Design review of a minibinder against a Solimonas DinB family protein

The target was a DinB family protein from Solimonas, and the sequence used may represent one domain of it.

Target sequence: MKSRPSFADVIDFNAAVVGQGRRLTEQLISRVETFSAAIGPHLRHIIEHYEALLDRQPGALVDYDHRARDRSVERNPDVAQQRLDSIVTKLRALAGHRPDEAVSVGFSIGIEGSDFHVSVSSLARELNFVASHAIHHYALIRPIALAAGLTLPDEFGKAPETVRHERLQWTN

The site was a largely helical surface, where a nonpolar patch lay beside a cluster of histidines and arginines. The binder was a 77-residue helical minibinder.

Starting sequence: MSLDEFVRELARRLTNFVRRKYGTIIPPEYLYLPIRRAQRQYDENDGGPGEFRRRYSRRLSEKELLEVHTRVSLAAA

The two are predicted to dock like this:
Amino acid sequence: MKSRPSFADVIDFNAAVVGQGRRLTEQLISRVETFSAAIGPHLRHIIEHYEALLDRQPGALVDYDHRARDRSVERNPDVAQQRLDSIVTKLRALAGHRPDEAVSVGFSIGIEGSDFHVSVSSLARELNFVASHAIHHYALIRPIALAAGLTLPDEFGKAPETVRHERLQWTN
Amino acid sequence: MSLDEFVRELARRLTNFVRRKYGTIIPPEYLYLPIRRAQRQYDENDGGPGEFRRRYSRRLSEKELLEVHTRVSLAAA
């Protein structure tokens, strides 16, 4: 019988996902043009989503679509690396929080985003969302990074269910 | 072929290429909007009306497939 994930498991998963990006930046420190041209914009997008959630003020609205778009992050792998390290620290600081802590999320709805809505979500649900968002960007990055000669773990850019399915295809 | 047919076919070609060559699994529907954005950006800034579709409706080498994947993925970011 499959055990239910704890909040600690959700935090650990998010830290692992952010860690994949951090290890990617390690390989790109000396390859700034490769980073800025094709990978940095994806990492900036990931970083900004995590920061929108983790840096929220109590009771404040999270709006993933209204981001600062800090170009130093997308242009400089050392800046991106520093921001990813800070995100891991903030994730670990969530250990005393409740997974059902309310998080207000704003988003645009309707044709061409003409309406704006606020919804109440939970911290655990938003952590799952930003991790899934990051994995989606890693999947887009994976062919580019491999073609550039970078080393990636097999799970890079793969959803957990995809990783589990691939491992089950390997039997005695 | 129509724009919709082109978008679906290019998404299929890109996702098959990245799966075969790099082991990357991307559902083709995740690329539909990025391809439309890349097409508009290319036609407006680089090639002129209809040129993205003309350029990428033909047979593409693996190098060209990687180049268009890179362009499409950046339009997603």

All structures and binding effects described here were computed, not measured.

In the starting model, binder Val18, Tyr22, Thr24, Ile26 and Tyr30 lay along the target helix from His136 to Ala147. The binder's fourth helix met the same stretch through Leu66, His69, Thr70 and Ser73, while binder Leu74 and Ala77 reached target Ala38, Pro41 and His42. Every substitution below was made in the binder, on the best design so far, called the template.

Design 1. The substitutions p.Leu66Phe and p.Ala76Thr both fell in the fourth helix. Leu66 had rested on target Pro143 and Ala147, and Ala76 had only grazed target His45, His137 and Leu140. With the template as the baseline, the pair sharply lowered predicted affinity and was dropped. The binder took a different pose, with Phe66 on target Leu140 and Thr76 hydrogen-bonded to target His45. The ring may have been too bulky for the leucine's place, or the threonine may have drawn the helix aside; the two effects were not separated.

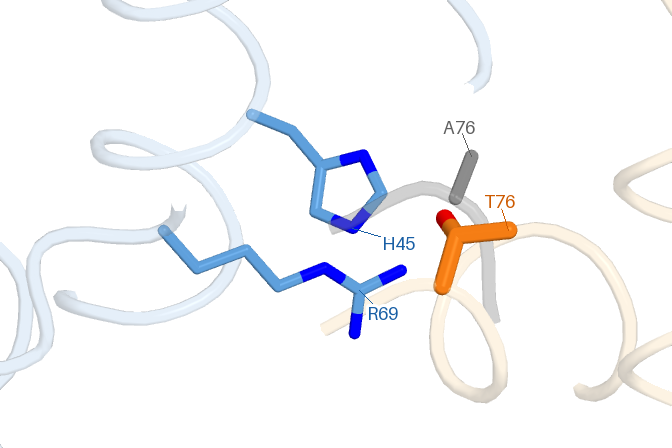
Binder p.Ala76Thr near target His45 and Arg69, with the old side chain in gray, the new one in orange and target residues in blue. These views use one predicted model apiece and draw its polar contacts as dashes; some don't hold up in repeat predictions, and the text doesn't count them.

Design 2. The substitution p.Ser73Asp put a negative charge in the fourth helix, where serine had sat against target Leu140. The predicted change in binding was a large decrease, and the template stood. In an altered pose, Asp73 merely brushed target His42, His137 and Leu140. A carboxylate is costly to remove from water, which probably made it a poor neighbour for the leucine.

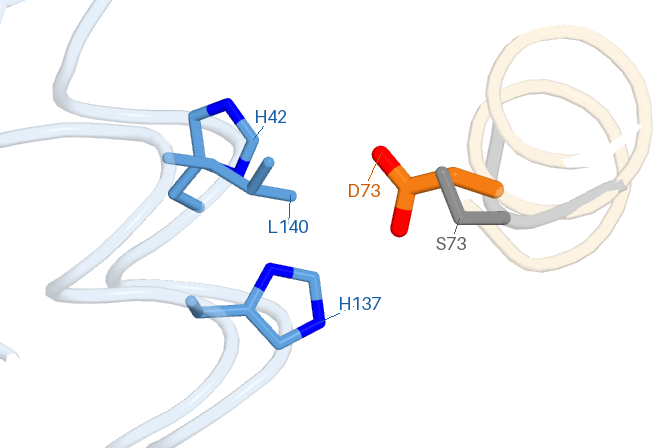
Binder p.Ser73Asp with target His42, His137 and Leu140.

Design 3. The substitution p.Ala77Gln lengthened the binder's C-terminal residue, which had touched target Pro41 and His42. In this variant the modelled interaction was weakened, so alanine stayed. Gln77 hydrogen-bonded to target Arg44 and leaned on target His45, and binder Ser73 gained a hydrogen bond to target His42. These gains apparently did not repay the lost packing on Pro41 and His42.

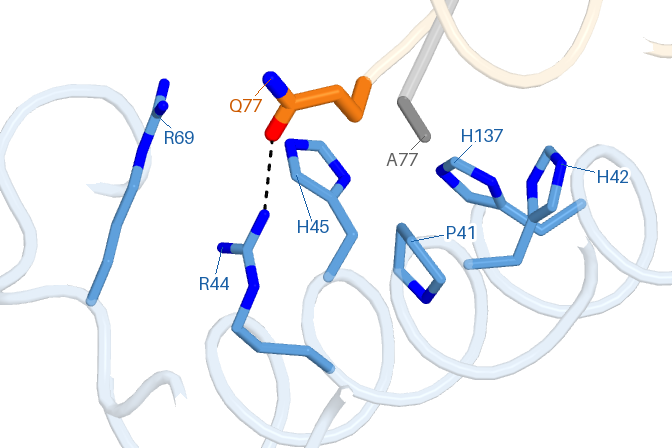
Binder p.Ala77Gln among target Pro41, His42, Arg44 and His45.

Design 4. The substitution p.Leu74Arg replaced a fourth-helix leucine that had covered target Ala38 and Pro41. The computed verdict was essentially unchanged binding, and the template was kept. Arg74 hydrogen-bonded to the backbone of target Ala37, and binder Ser73 to target His42 and the Leu140 backbone. Binder Thr24, however, lost its hold on target Arg142, and binder Leu66 left target Pro143. The gains and losses may have roughly cancelled.

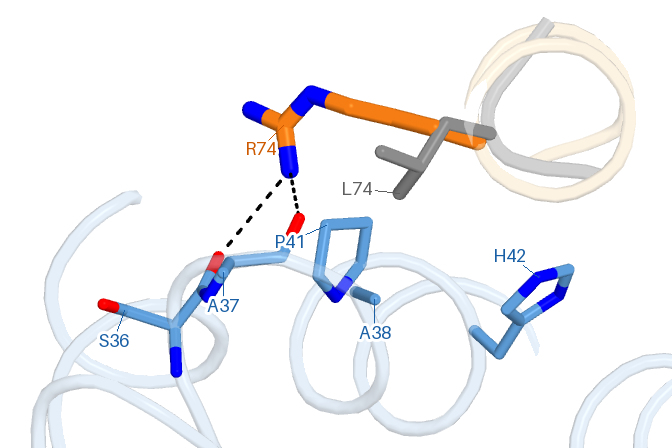
Binder p.Leu74Arg beside target Ala37, Ala38, Pro41 and His42.

Design 5. The substitutions p.Ile25Arg and p.Ile26Val altered the loop after the first helix. Ile25 had lightly touched target Ala139, Thr162 and Glu166, while Ile26 had packed against target Ala139 and Leu140. Predicted affinity turned out much lower, and neither was retained. Val26 kept both partners and Arg25 grazed Ala139, but binder Thr24 gave up its hydrogen bond to target Arg142 and its packing on Pro143 for target Gly157 and Lys158. Binder Leu66 also lost target Ala147. The isoleucines, singly or together, may have held the loop in register.

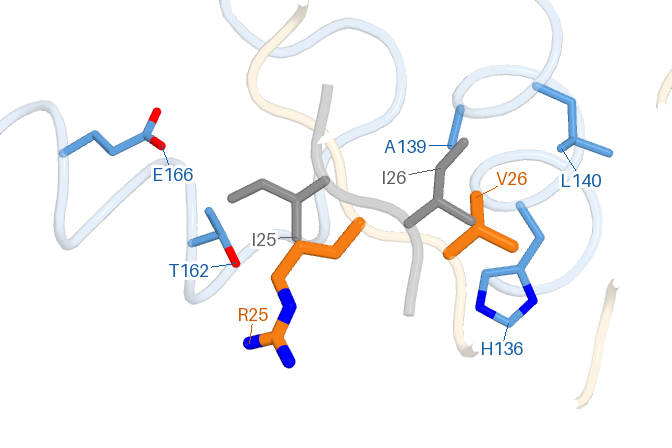
Binder p.Ile25Arg and p.Ile26Val with target Ala139, Leu140, Thr162 and Glu166.

Design 6. The substitution p.Gly23Arg added a long, charged side chain to the same loop, where glycine had made only marginal contact with target Arg142 and Lys158. Carrying it, the binder formed a stronger predicted interaction than the template did, and this design became the template. Arg23 skimmed those same residues and target Trp170. Such faint contacts did not explain the gain.

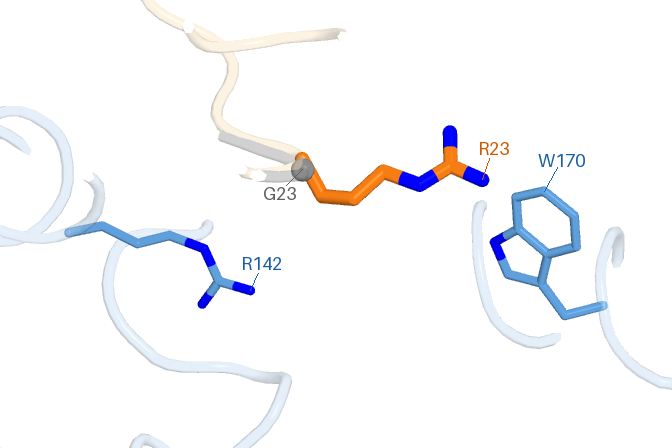
Binder p.Gly23Arg near target Arg142 and Trp170.

Design 7. The substitution p.Tyr22Ile removed an aromatic ring from the end of the first helix. Tyr22 had lain across target Pro143, Leu146 and Ala147, with its backbone hydrogen-bonded to target Arg142. Relative to the template, isoleucine greatly lowered expected affinity and was discarded. The binder could no longer be placed reliably. A shorter, beta-branched side chain probably could not cover the surface that the ring had spanned.

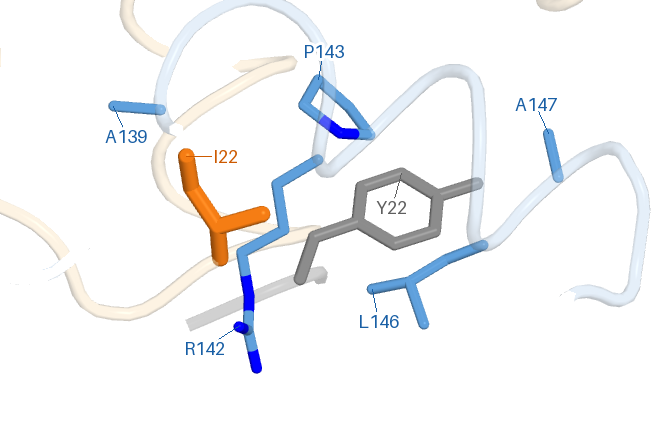
Binder p.Tyr22Ile with target Arg142, Pro143, Leu146 and Ala147.

Design 8. The substitution p.Tyr22Phe took the hydroxyl from the ring lying on target Pro143, Leu146 and Ala147, while p.Arg23Gly removed the arginine near target Arg142, Lys158 and Trp170. The computed change in binding was a large decrease, leaving the template in place. Phe22 kept the tyrosine's contacts except Ala147, and Gly23 no longer reached Trp170. Undoing the earlier gain presumably accounted for part of the loss, and the missing hydroxyl may have added to it.

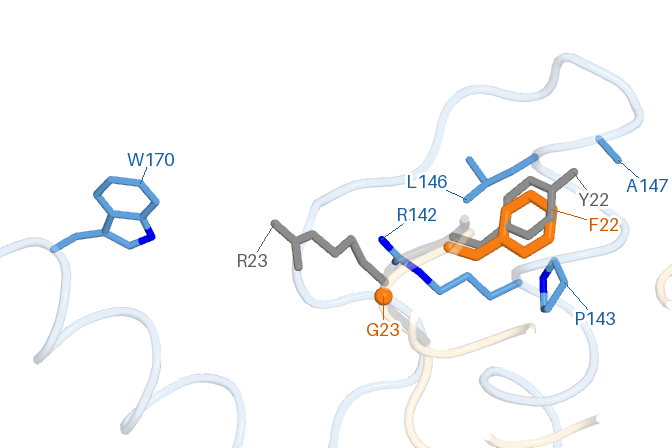
Binder p.Tyr22Phe and p.Arg23Gly with target Arg142, Pro143, Leu146, Ala147 and Trp170.

Design 9. Here p.Arg23Gly was paired with p.Ile35Val in the second helix. Arg23 had skirted target Arg142, Lys158 and Trp170, whereas Ile35 had no consistent target contact. The modelled interaction was weakened, and the pair was set aside. Gly23 lost Trp170, Val35 still had no lasting partner on the target, and binder Ser73 gained a hydrogen bond to target His42. Reversing design 6 could have been enough to explain this, so little was learned about position 35.

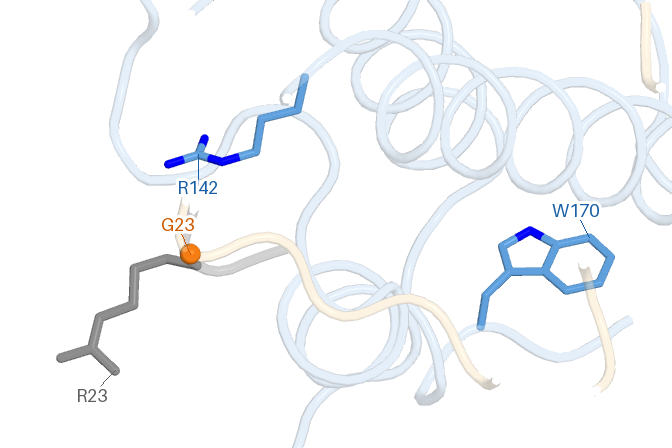
Binder p.Arg23Gly near target Arg142 and Trp170.

Design 10. The substitutions p.Arg23Gln and p.Ala77Arg changed the loop residue bordering target Arg142, Lys158 and Trp170, and the terminal residue on target Pro41 and His42. The predicted verdict was greatly reduced binding, and neither was carried forward. The pose shifted, Gln23 fell short of Trp170, and Arg77 lay on target Pro41 and His45, close to target Arg44. Repulsion between those arginines was a plausible cause, though the loop substitution may have shared in the loss.

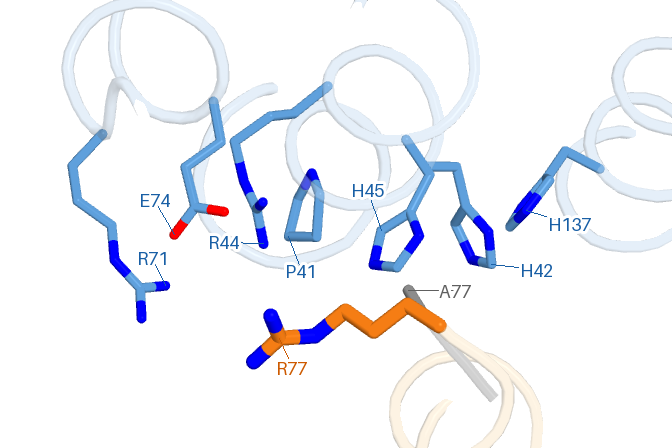
Binder p.Ala77Arg among target Pro41, His42, Arg44 and His45.

Design 11. The substitutions p.Thr24Ser and p.Ile26Met removed beta branching at two loop positions. Thr24 had contacted target Ala139, Arg142 and Pro143, with a hydrogen bond to Arg142, and Ile26 had covered target Ala139 and Leu140. Expected affinity turned out far lower, so the template remained. No dependable pose emerged from which to read contacts. The branched residues may have both stiffened the loop and fitted it to the target helix, but neither was tested alone.

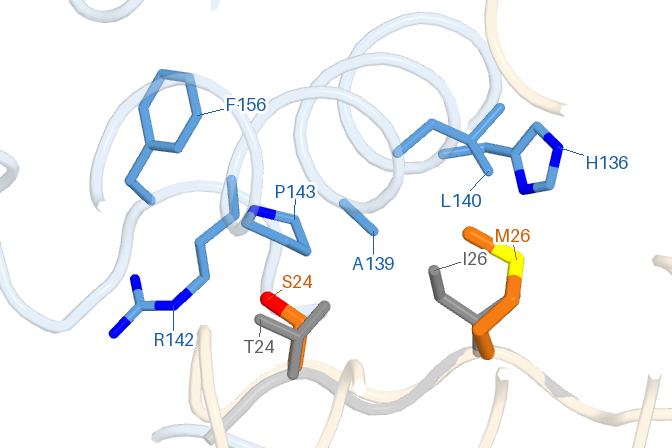
Binder p.Thr24Ser and p.Ile26Met, overlaid on the template's pose, with target Ala139, Leu140, Arg142 and Pro143.

Design 12. The substitution p.Arg23Ala left only a methyl group where arginine had brushed target Arg142, Lys158 and Trp170. With it, the binder's predicted interaction was much weaker than the template's, and arginine was retained. Its placement on the target became uncertain. Since glycine had supported a defined pose, lost reach alone was an unlikely explanation. Perhaps alanine offered neither glycine's backbone freedom nor arginine's compensating interactions, although the contacts did not settle this.

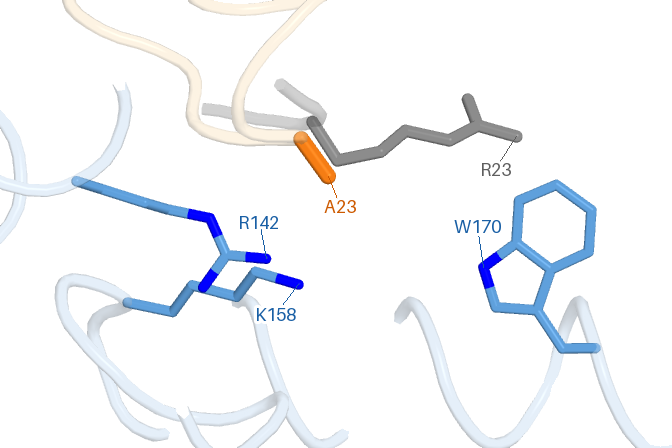
Binder p.Arg23Ala, overlaid on the template's pose, with target Arg142, Lys158 and Trp170.

Design 13. The substitution p.Leu31Gln, in the second helix, accompanied p.Ala77Arg. Leu31 had just reached target Leu140, and Ala77 had rested on target Pro41 and His42. Against the template, the pair steeply lowered computed affinity and was dropped. There was no reliable bound arrangement. Terminal positive charge may again have been unfavourable, and a polar residue at position 31 may have disturbed the binder's own packing.

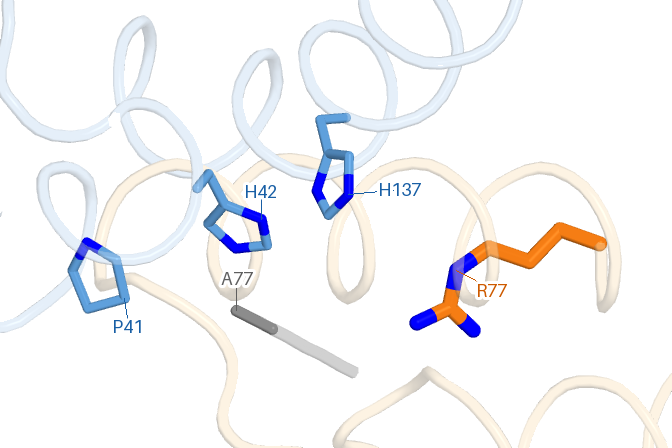
Binder p.Ala77Arg, overlaid on the template's pose, with target Pro41, His42 and His137.

Design 14. The substitution p.Ala77Lys alone replaced the alanine on target Pro41 and His42. The modelled change in binding was a large decrease, and lysine was not adopted. The binder shifted, with Lys77 still on Pro41 but close to target Arg44 and Arg71. With no second substitution involved, this was the clearest suggestion that the patch repelled positive side chains.

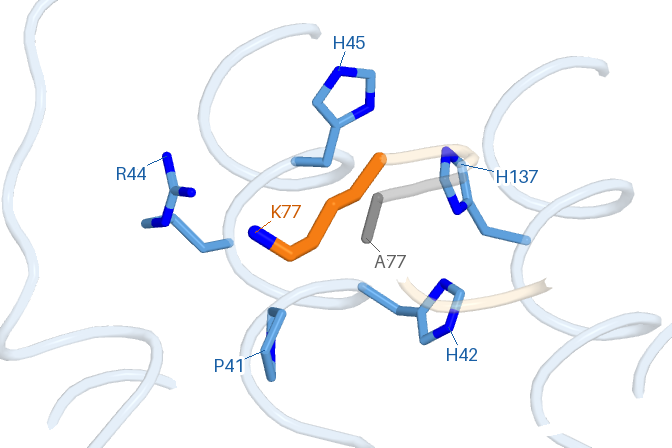
Binder p.Ala77Lys among target Pro41, His42, Arg44 and His45.

Design 15. The substitution p.Arg55Leu changed a third-helix residue with no sustained target contact, and p.Ala77Thr changed the alanine on target Pro41 and His42. In this variant the predicted interaction was greatly strengthened, and both substitutions entered the template. Thr77 kept the alanine's partners and added target His45, while its backbone hydrogen-bonded to target Arg44, His45 and Arg67. Binder Ser73 also bonded to target His42, as it had in some weaker designs. A compact, neutral residue probably seated the chain end against the basic patch. Leu55 still did not engage the target, but a contribution through the binder's fold could not be excluded.

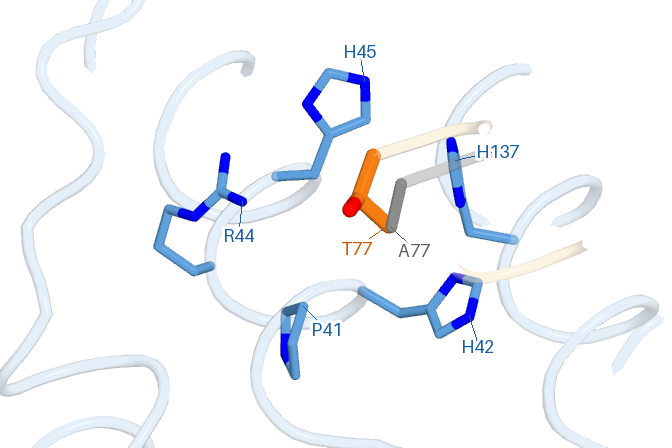
Binder p.Ala77Thr among target Pro41, His42, Arg44, His45 and His137.

Design 16. The substitution p.Val18Ile enlarged a first-helix residue touching target Pro143, and p.Thr77Met replaced the threonine on target Pro41, His42 and His45. Predicted affinity turned out lower, and the template was unchanged. Ile18 stayed on Pro143, but binder Thr24 lost that contact. Met77 added packing on target His137, yet its backbone bonded to target Arg69 instead of Arg44, His45 and Arg67. Crowding at Pro143 or a displaced chain end could each have been responsible.

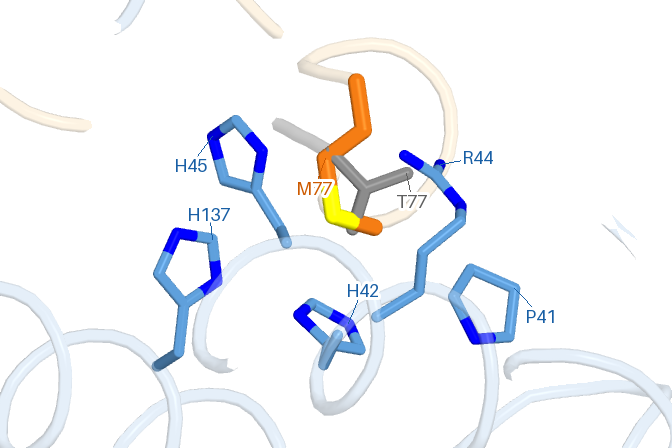
Binder p.Thr77Met among target Pro41, His42, Arg44, His45 and His137.

The best design overall was design 15, carrying p.Gly23Arg, p.Arg55Leu and p.Ala77Thr. It was predicted to bind far better than the start, and its interface was modelled with confidence.

Final sequence: MSLDEFVRELARRLTNFVRRKYRTIIPPEYLYLPIRRAQRQYDENDGGPGEFRRLYSRRLSEKELLEVHTRVSLAAT

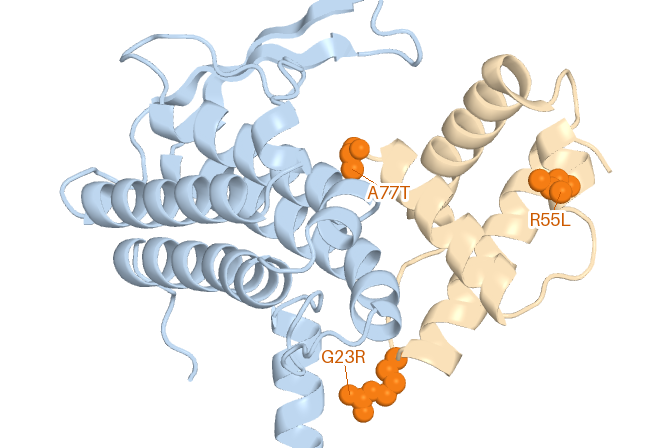
The whole final complex, with the target in pale blue, the binder in pale orange and side chains that differ from the start as orange spheres.

The predictions favoured close, largely nonpolar coverage of the target helix from Ala139 to Ala147. On the binder, that meant an aromatic ring at position 22, preferably tyrosine, followed by a loop retaining Thr24, Ile25 and Ile26. Val18, Leu66 and a small, neutral Ser73 covered the same helix, although only positions 22 and 73 in this set were varied alone. Binder Tyr30, His69 and Thr70 also carried contacts but were never varied. Position 23 did best with arginine, for unclear reasons, and position 74 accepted either leucine or arginine.

At the binder's C-terminus, the predictions favoured a compact, uncharged side chain on target Pro41 and His42, with the backbone free to meet target Arg44, His45 and Arg67. Threonine, introduced together with Leu55, served best. They argued against long or positively charged side chains at binder position 77, aspartate at 73, isoleucine at 22 and alanine at 23, and against trading established packing for new hydrogen bonds in the expectation of a gain.